# Side-chain substitutions in a minibinder against PTS glucose transporter subunit IIA

The surface covered by the binder was formed from strands, loops and helical segments, and presented a mixture of nonpolar and polar side chains. It belonged to PTS glucose transporter subunit IIA from Lacrimispora, represented here by a sequence that may be a single domain.

Target sequence: MGLFDKLAKKFSNTTTVYVPIPGEVISLKDIADGVFSEGILGQGVGIKPKDGLVYAPFDGKVVQIADTKHAICIQNSAGVQLMIHVGLDTVNMQGNGFEQQVQLGDTVTGGQQIMTFSMDEIKKAGYPTTAVVVILNSNEYSSIEIIGDGEVTKADKLIQVS

Starting binder sequence: SPNWTPEERRRRRYARLLAAHPGEIENGLEMVRNLNSDDPEEREQAKELFSKLPAELKALIVREYLFGEFPEEIKEELEEYS

Structure prediction before any mutation:
């Protein structure tokens, strides 16, 4: 690697998405819901949650929150918009089983807890607990690499965006 | 305009899609509602019909469904355009 290449790497604008929900990583296609699994909202993964805790994936700002509190979007300084959607069809729970610790416009630090959800309430309502983690503006980036695999915790890297 | 808020940018993108796809947003919203039908055949039909929509329109409709972001004013304009 030459001197010029080392300097270019130093100035690269790479975002690391850390695991927002501890659990088992599955491919987006394996969600098999026909909507998220087709990637229409962007590239990402599914996660089968281990518990009911959601963490900020990086330093950023809360730019969207669903009225029913089941989905949240965090945007970092590089403009990466990461959506975390808990469960499938859980908008129909009308907020039951979900609690947010942050508000629209809040600044968050990577690893900060931002939401809780009840796995029991989601299951009682008849929905899968599978979470969806996608980059809403995937088309703005030249490289989106899925790094997370298998069982992951909030300290693990999940996606690299550049 | 370069100083618009994210909400204003979304509204303008929505208005452009409305103008480009008259009548398809109304159909798309009905299809999204039918994704939660008690009838499994209606759910499958809704998924199939939805998959045929233009990609930008699908993304807009799914985002509205998930986040409830369509202002009532814009929903009223949708009804007026139909």

All structures and binding effects described here came from prediction, not from laboratory measurement. The 82-residue starting binder could not be placed confidently on the target. Each variant was built from, and compared with, the best design so far.

## 1. Leu66Ile

Leu66Ile rendered the binder far more potent in predicted binding. A confident pose emerged, with Ile66 in the binder's fourth helix resting against the target's Phe36 and His85. Isoleucine matches leucine in size but branches nearer the backbone, a shape that may have suited these rings better. The substitution was carried forward.

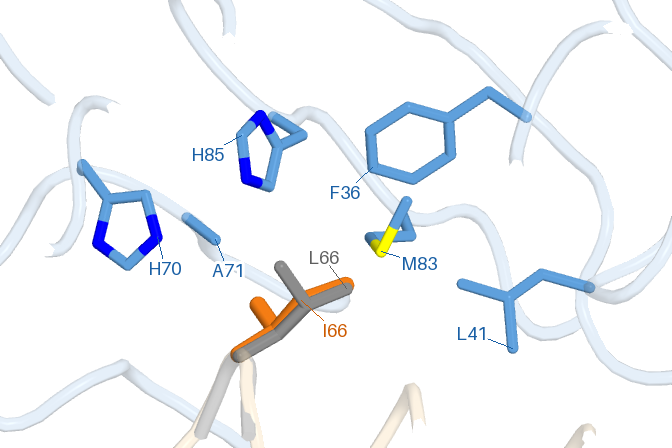
Leu66Ile near target Phe36, Leu41, Met83 and His85, with the old side chain in gray, the new one in orange and target residues in blue. In every panel, a dashed line is a polar contact in that particular model; the description keeps to bonds found in a majority of the models.

## 2. Val62Ser + Tyr65Thr

Val62Ser + Tyr65Thr was predicted to lose affinity. In the fourth helix, Val62 had contacted target Val35 and Leu41, whereas serine reached only Leu41. Threonine lost the contact of Tyr65 with target Val91. Binder Ile66 gained target Met83, but binder Asn36 lost its hydrogen bond to target Asp89. The smaller side chains probably covered the nonpolar surface less well, and the pair was discarded.

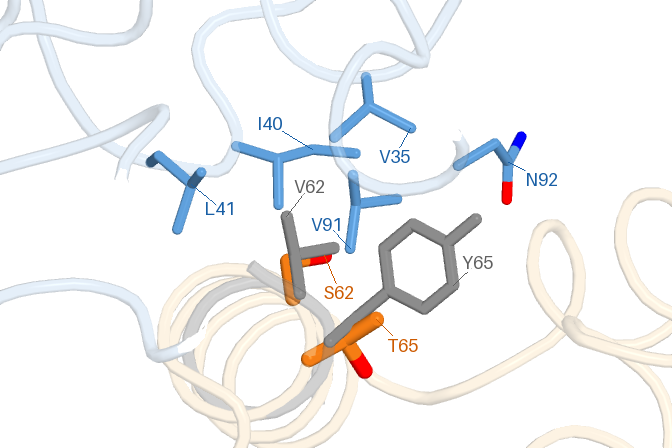
Val62Ser + Tyr65Thr near target Val35, Leu41 and Val91.

## 3. Pro71Val

With Pro71Val, predicted binding rose above that of the best design so far. Proline, in the binder's fifth helix, had only grazed target Gln64, and valine made no persistent contact, so the contacts did not explain the gain. Removing proline's constraint on the backbone may have helped indirectly. Val71 was retained.

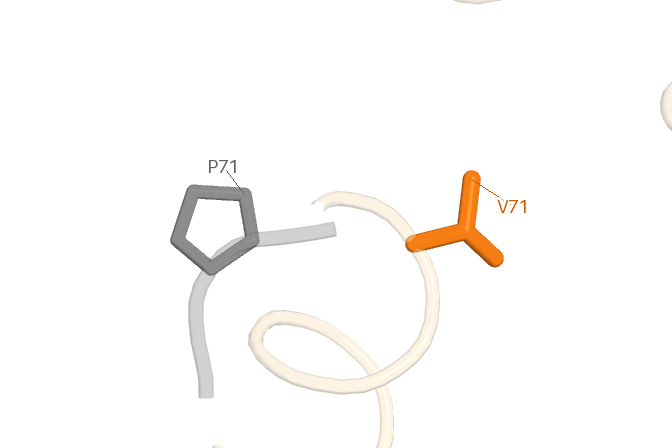
Pro71Val, with the old binder laid onto the new pose and no target residue close enough to draw.

## 4. Glu7Asp + Glu69His

When Glu7Asp + Glu69His was evaluated, the result was a tighter predicted binder. In the first helix, Glu7 had scarcely reached target Gln75, whereas aspartate hydrogen-bonded to it. The loop residue Glu69 had lacked a partner, but histidine lay against target Asp67 and hydrogen-bonded to it. Binder Phe67 also gained a backbone-to-backbone hydrogen bond with that aspartate. Replacing an acid with a hydrogen-bond donor plausibly suited this acidic neighbor, although the two effects were not separated. Both substitutions were kept.

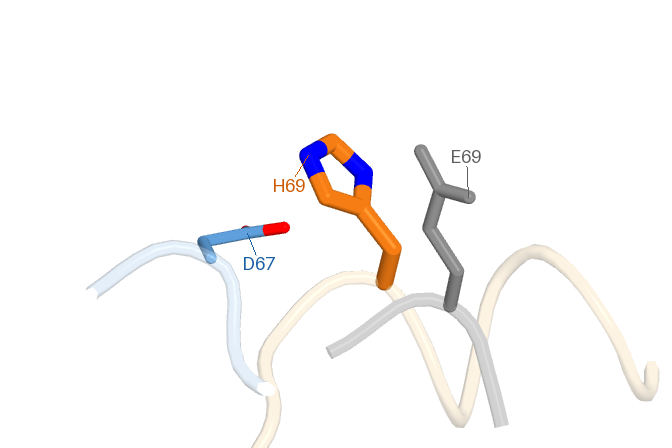
Glu69His beside target Asp67.

## 5. Leu35Tyr + Asn36Thr

Leu35Tyr + Asn36Thr left predicted binding essentially as it was. In the second helix, tyrosine settled against target Val35, which leucine had only brushed, while threonine gave up the hydrogen bond from Asn36 to target Asp89 and hardly touched that residue. The changes may have offset each other, or each may have mattered little. Neither was adopted from this variant.

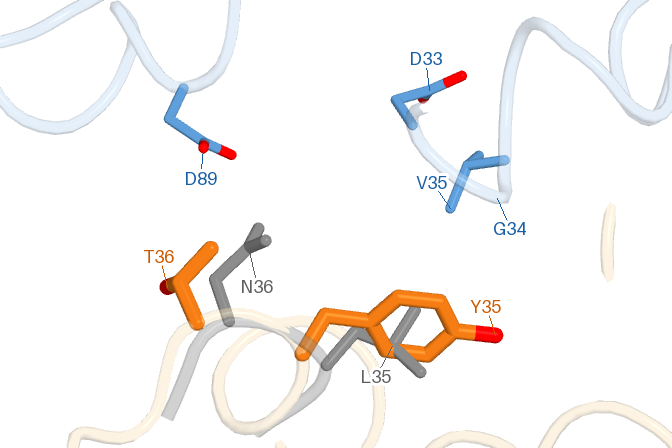
Leu35Tyr + Asn36Thr near target Val35 and Asp89.

## 6. Val62Ala

Val62Ala made the binder less potent in the model. Like serine, alanine kept target Leu41 but lost Val35, suggesting that the position needed valine's nonpolar bulk to bridge them. New contacts from binder Asn36 to target Asp89 and binder Lys58 to target Ile40 came alongside the loss of hydrogen bonds from binder Asp7 and Arg63 to target Gln75 and Gln81, respectively. Val62 was kept.

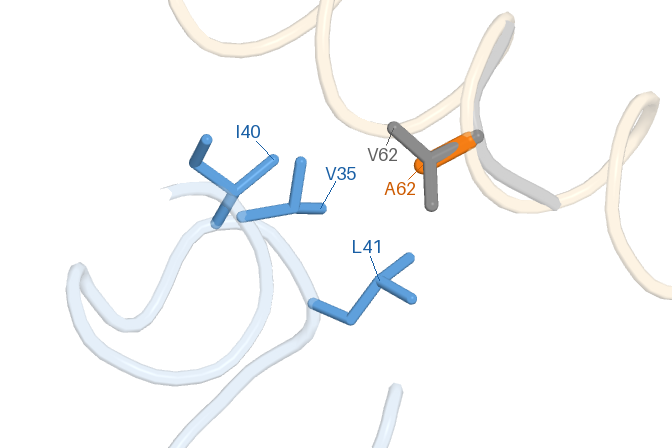
Val62Ala near target Val35, Ile40 and Leu41.

## 7. Leu35Tyr + Val62Ala

Leu35Tyr + Val62Ala was judged likely to cause a large loss of affinity. Ala62 again reached only target Leu41, and Tyr35, like the leucine it replaced, merely skimmed target Val35. The larger ring therefore did not appear to make up for the shortened side chain. The contacts did not explain why this fared worse than Val62Ala alone, and the pair was rejected.

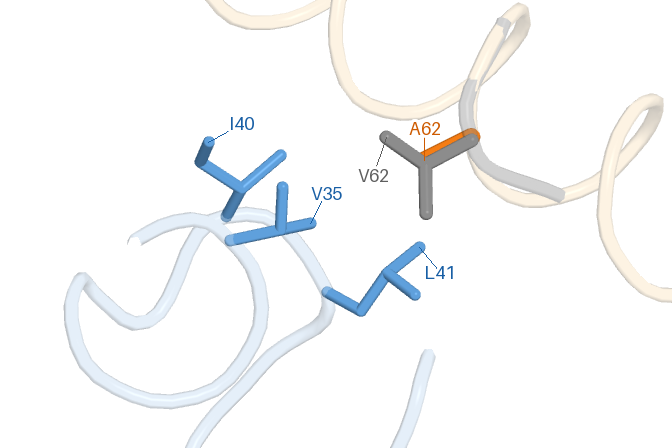
Val62Ala near target Val35, Ile40 and Leu41.

## 8. Val62Ala + Val71Pro

Under Val62Ala + Val71Pro, computed binding fell. Position 62 once more lost target Val35, while the restored proline contacted target Gln64. Binder His69 gained a backbone hydrogen bond to Gln64 but no longer lay against target Asp67, and binder Ile66 gained target Met83. Both residues had been less favorable individually, so either could have contributed. Neither was retained.

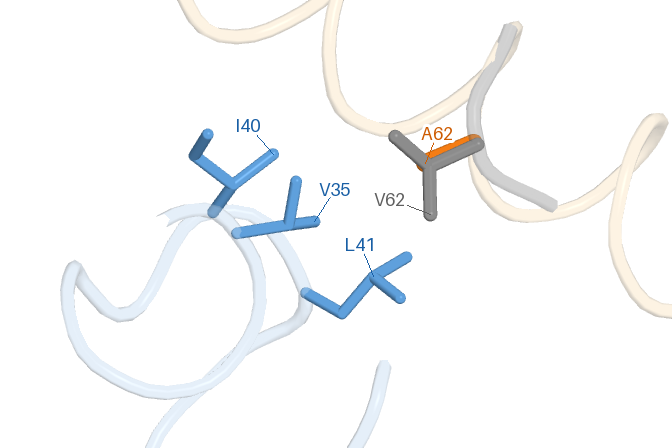
Val62Ala beside target Val35, Ile40 and Leu41.

## 9. Arg11Ala + Leu35Tyr

Evaluation of Arg11Ala + Leu35Tyr gave a binder expected to hold the target more tightly. Position 11, in the first helix, had no persistent contact as either residue. Tyr35 turned leucine's marginal touch into packing against target Val35, and binder Glu73 gained a hydrogen bond to target Gln64. Better nonpolar coverage was a plausible cause, but neither substitution was tested alone. Both were carried forward.

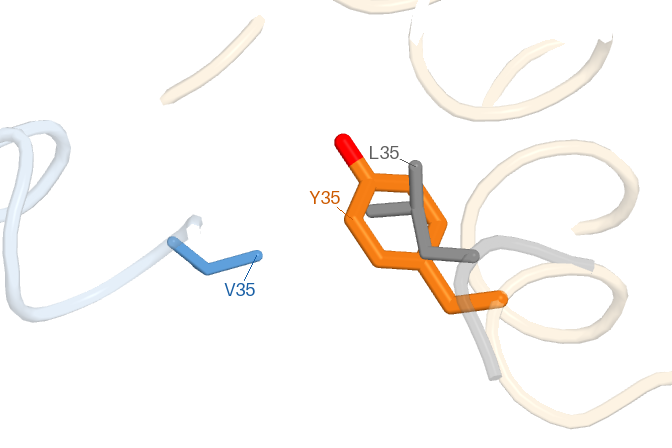
Leu35Tyr beside target Val35.

## 10. Lys58Tyr + Ile66Ala

Lys58Tyr + Ile66Ala greatly weakened predicted binding. In the fourth helix, tyrosine packed against target Ile40, which lysine had hardly reached. Ala66 kept target Phe36 and formed a backbone hydrogen bond to target His70, but lost His85. Binder Asp7 and Arg63 also lost their hydrogen bonds to target Gln75 and Gln81. Underfilling the site at position 66 was a likely cause, though not isolated, and the pair was dropped.

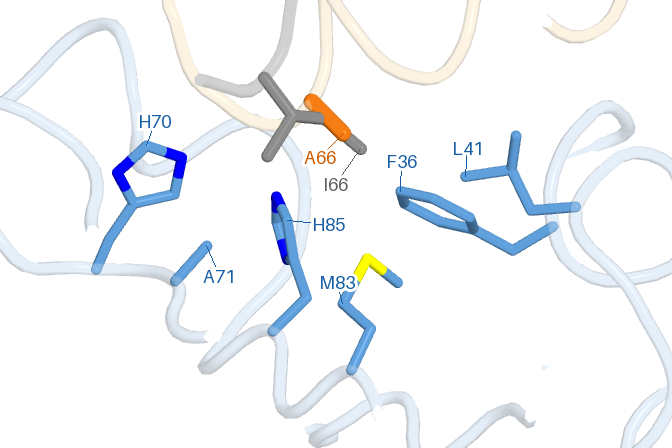
Ile66Ala near target Phe36, His70 and His85.

## 11. Leu53Tyr

Leu53Tyr rendered the binder neither more nor less potent in the prediction. Neither side chain at this loop position engaged the target persistently, so the added ring presumably had nothing to bind. Leu53 remained.

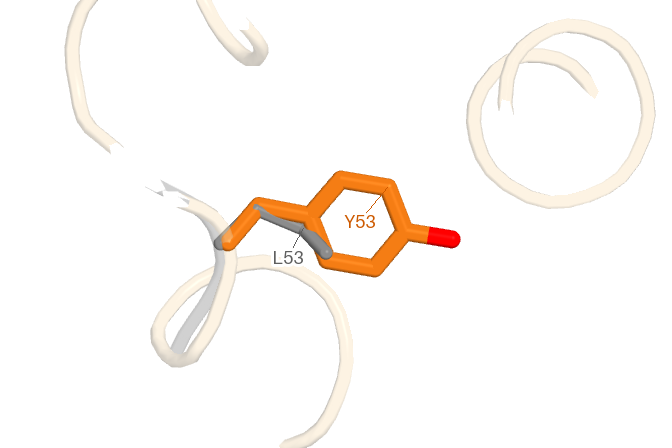
Leu53Tyr, with no target residue close enough to draw.

## 12. Ile66Asp + Phe67Asp

The prediction for Ile66Asp + Phe67Asp was a severe loss of affinity, with no reliable pose remaining. Binder Ile66 had contacted target Phe36 and His85. Its helical neighbor Phe67 had lain against target Gln64, Ile65, Ala66, Ala71, Ile72 and Met83, with a backbone hydrogen bond to target Asp67. Burying short, charged side chains on this largely nonpolar surface would be costly, which probably accounted for the result. The variant was discarded.

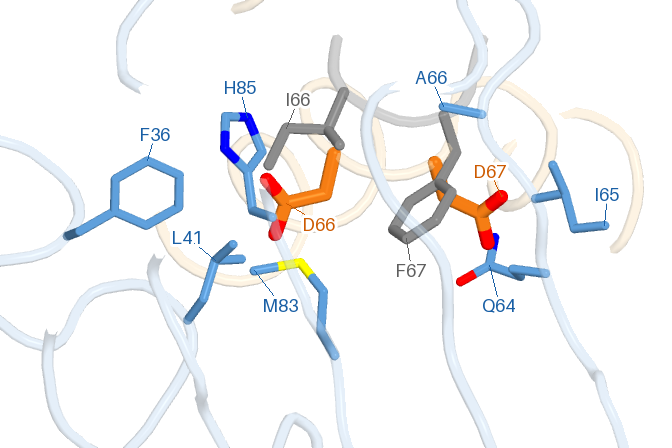
Ile66Asp + Phe67Asp, laid onto the earlier design's pose, near target Phe36, Gln64, Ile65, Ala66, Met83 and His85.

## 13. Val71Pro

With Val71Pro, modelled binding went down. Unlike valine, proline contacted target Gln64, and binder His69 gained a backbone hydrogen bond to that residue, but binder Glu73 lost its own bond to it. In agreement with variant 3, proline may have held the start of the fifth helix in a less suitable arrangement. Val71 was kept.

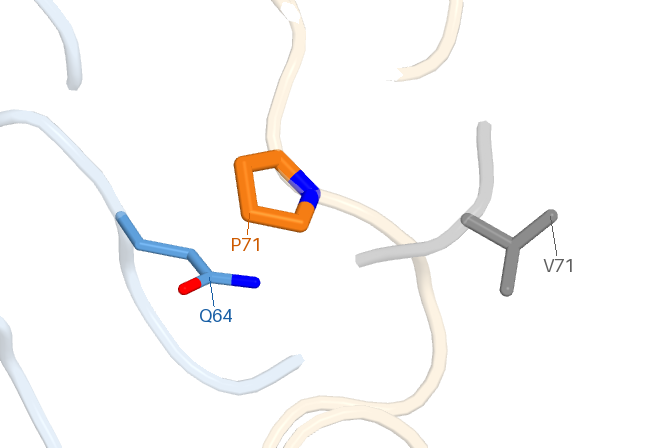
Val71Pro beside target Gln64, with the old binder laid onto the new pose.

## 14. Asn36Thr + Glu77Leu

On evaluation, Asn36Thr + Glu77Leu was about as tight a predicted binder as the best design so far. Asn36 had both touched and hydrogen-bonded to target Asp89, whereas threonine only brushed Asp89 and Asn92. Position 77, in the fifth helix, had no lasting contact before or after. The hydrogen bond thus appeared dispensable, but the pair was not adopted.

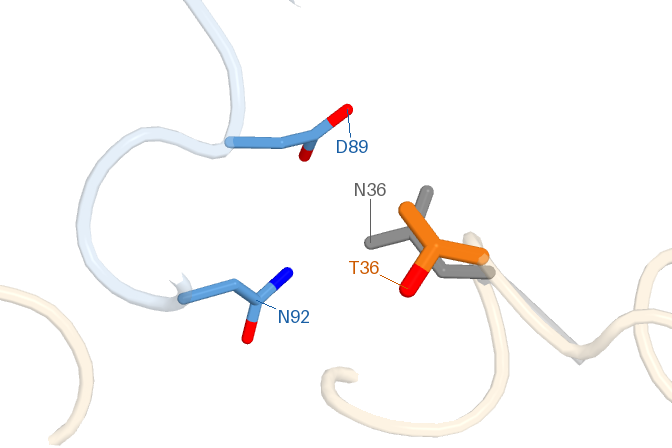
Asn36Thr near target Asp89 and Asn92.

## 15. His21Asn + Asn36Thr

His21Asn + Asn36Thr left computed binding about unchanged. Loop position 21 had no persistent target contact as either residue, and Thr36 rested against target Asp89 without asparagine's hydrogen bond. This again suggested that the bond added little, perhaps because water could replace it. Neither substitution was kept.

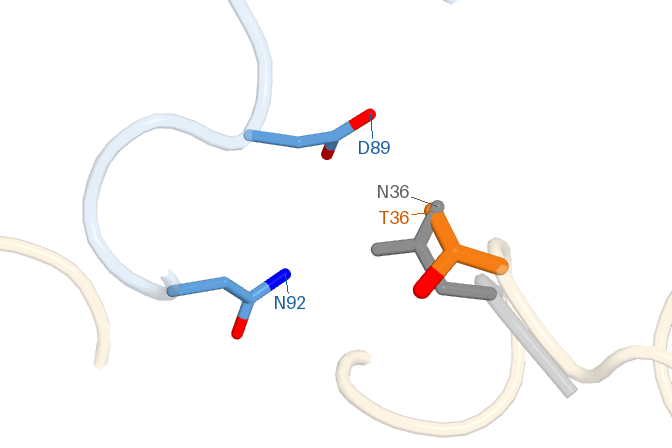
Asn36Thr beside target Asp89 and Asn92.

## 16. Ile66Leu

Ile66Leu made the binder less potent in predicted binding. Leucine contacted target Phe36 and His85 just as isoleucine had, so the contacts alone did not explain the loss. Together with variant 1, the result suggested that side-chain shape mattered here as well as size. Ile66 was retained.

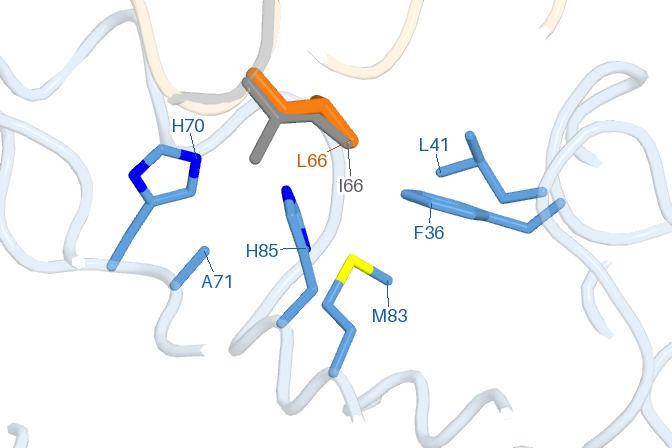
Ile66Leu near target Phe36, Met83 and His85.

## 17. Ala20Glu

Ala20Glu was predicted to make no real difference to affinity. Neither residue at this first-helix position made a persistent target contact, so the added charge probably faced solvent. Ala20 remained.

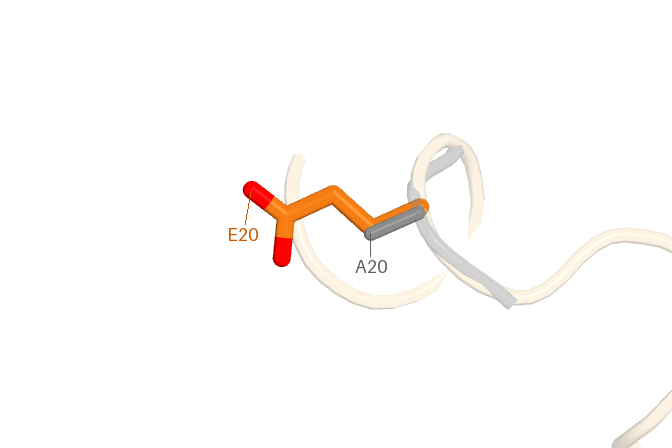
Ala20Glu, with no target residue close enough to draw.

## The best design and the preferences of the target

The best design overall was variant 9, which carried Glu7Asp + Arg11Ala + Leu35Tyr + Leu66Ile + Glu69His + Pro71Val. It had a confidently modelled interface and far better predicted binding than the starting design.

Final binder sequence: SPNWTPDERRARRYARLLAAHPGEIENGLEMVRNYNSDDPEEREQAKELFSKLPAELKALIVREYIFGHFVEEIKEELEEYS

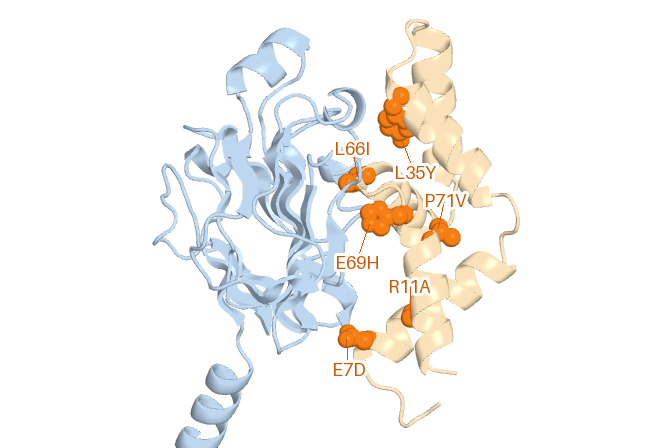
The whole final complex, with the target in pale blue, the binder in pale orange and side chains that differ from the start as orange spheres.

The predictions favored an interface built on nonpolar side chains of the binder's fourth helix. Position 66 preferred isoleucine against target Phe36 and His85, and position 62 preferred valine bridging target Val35 and Leu41. Binder Phe67 covered the patch around target Ile65, Ala71 and Met83, and binder Tyr65 covered target Val91, although both were replaced only in pairs. Binder Tyr35 and Ala59 extended the packing to target Val35 and Ile40, respectively.

Polar contacts surrounded this core. Binder Asp7 and His69, favored together, hydrogen-bonded to target Gln75 and Asp67, respectively. Binder Arg63 bonded to target Gln64 and Gln81, binder Glu73 also bonded to Gln64, and binder Arg10 formed a salt bridge with target Glu140, although these three positions were never varied.

The substitutions tried at binder positions 20, 21, 36, 53 and 77 appeared to matter little. The predictions argued against shrinking Val62, replacing Ile66 even with leucine, placing acids at both 66 and 67, and restoring proline at 71.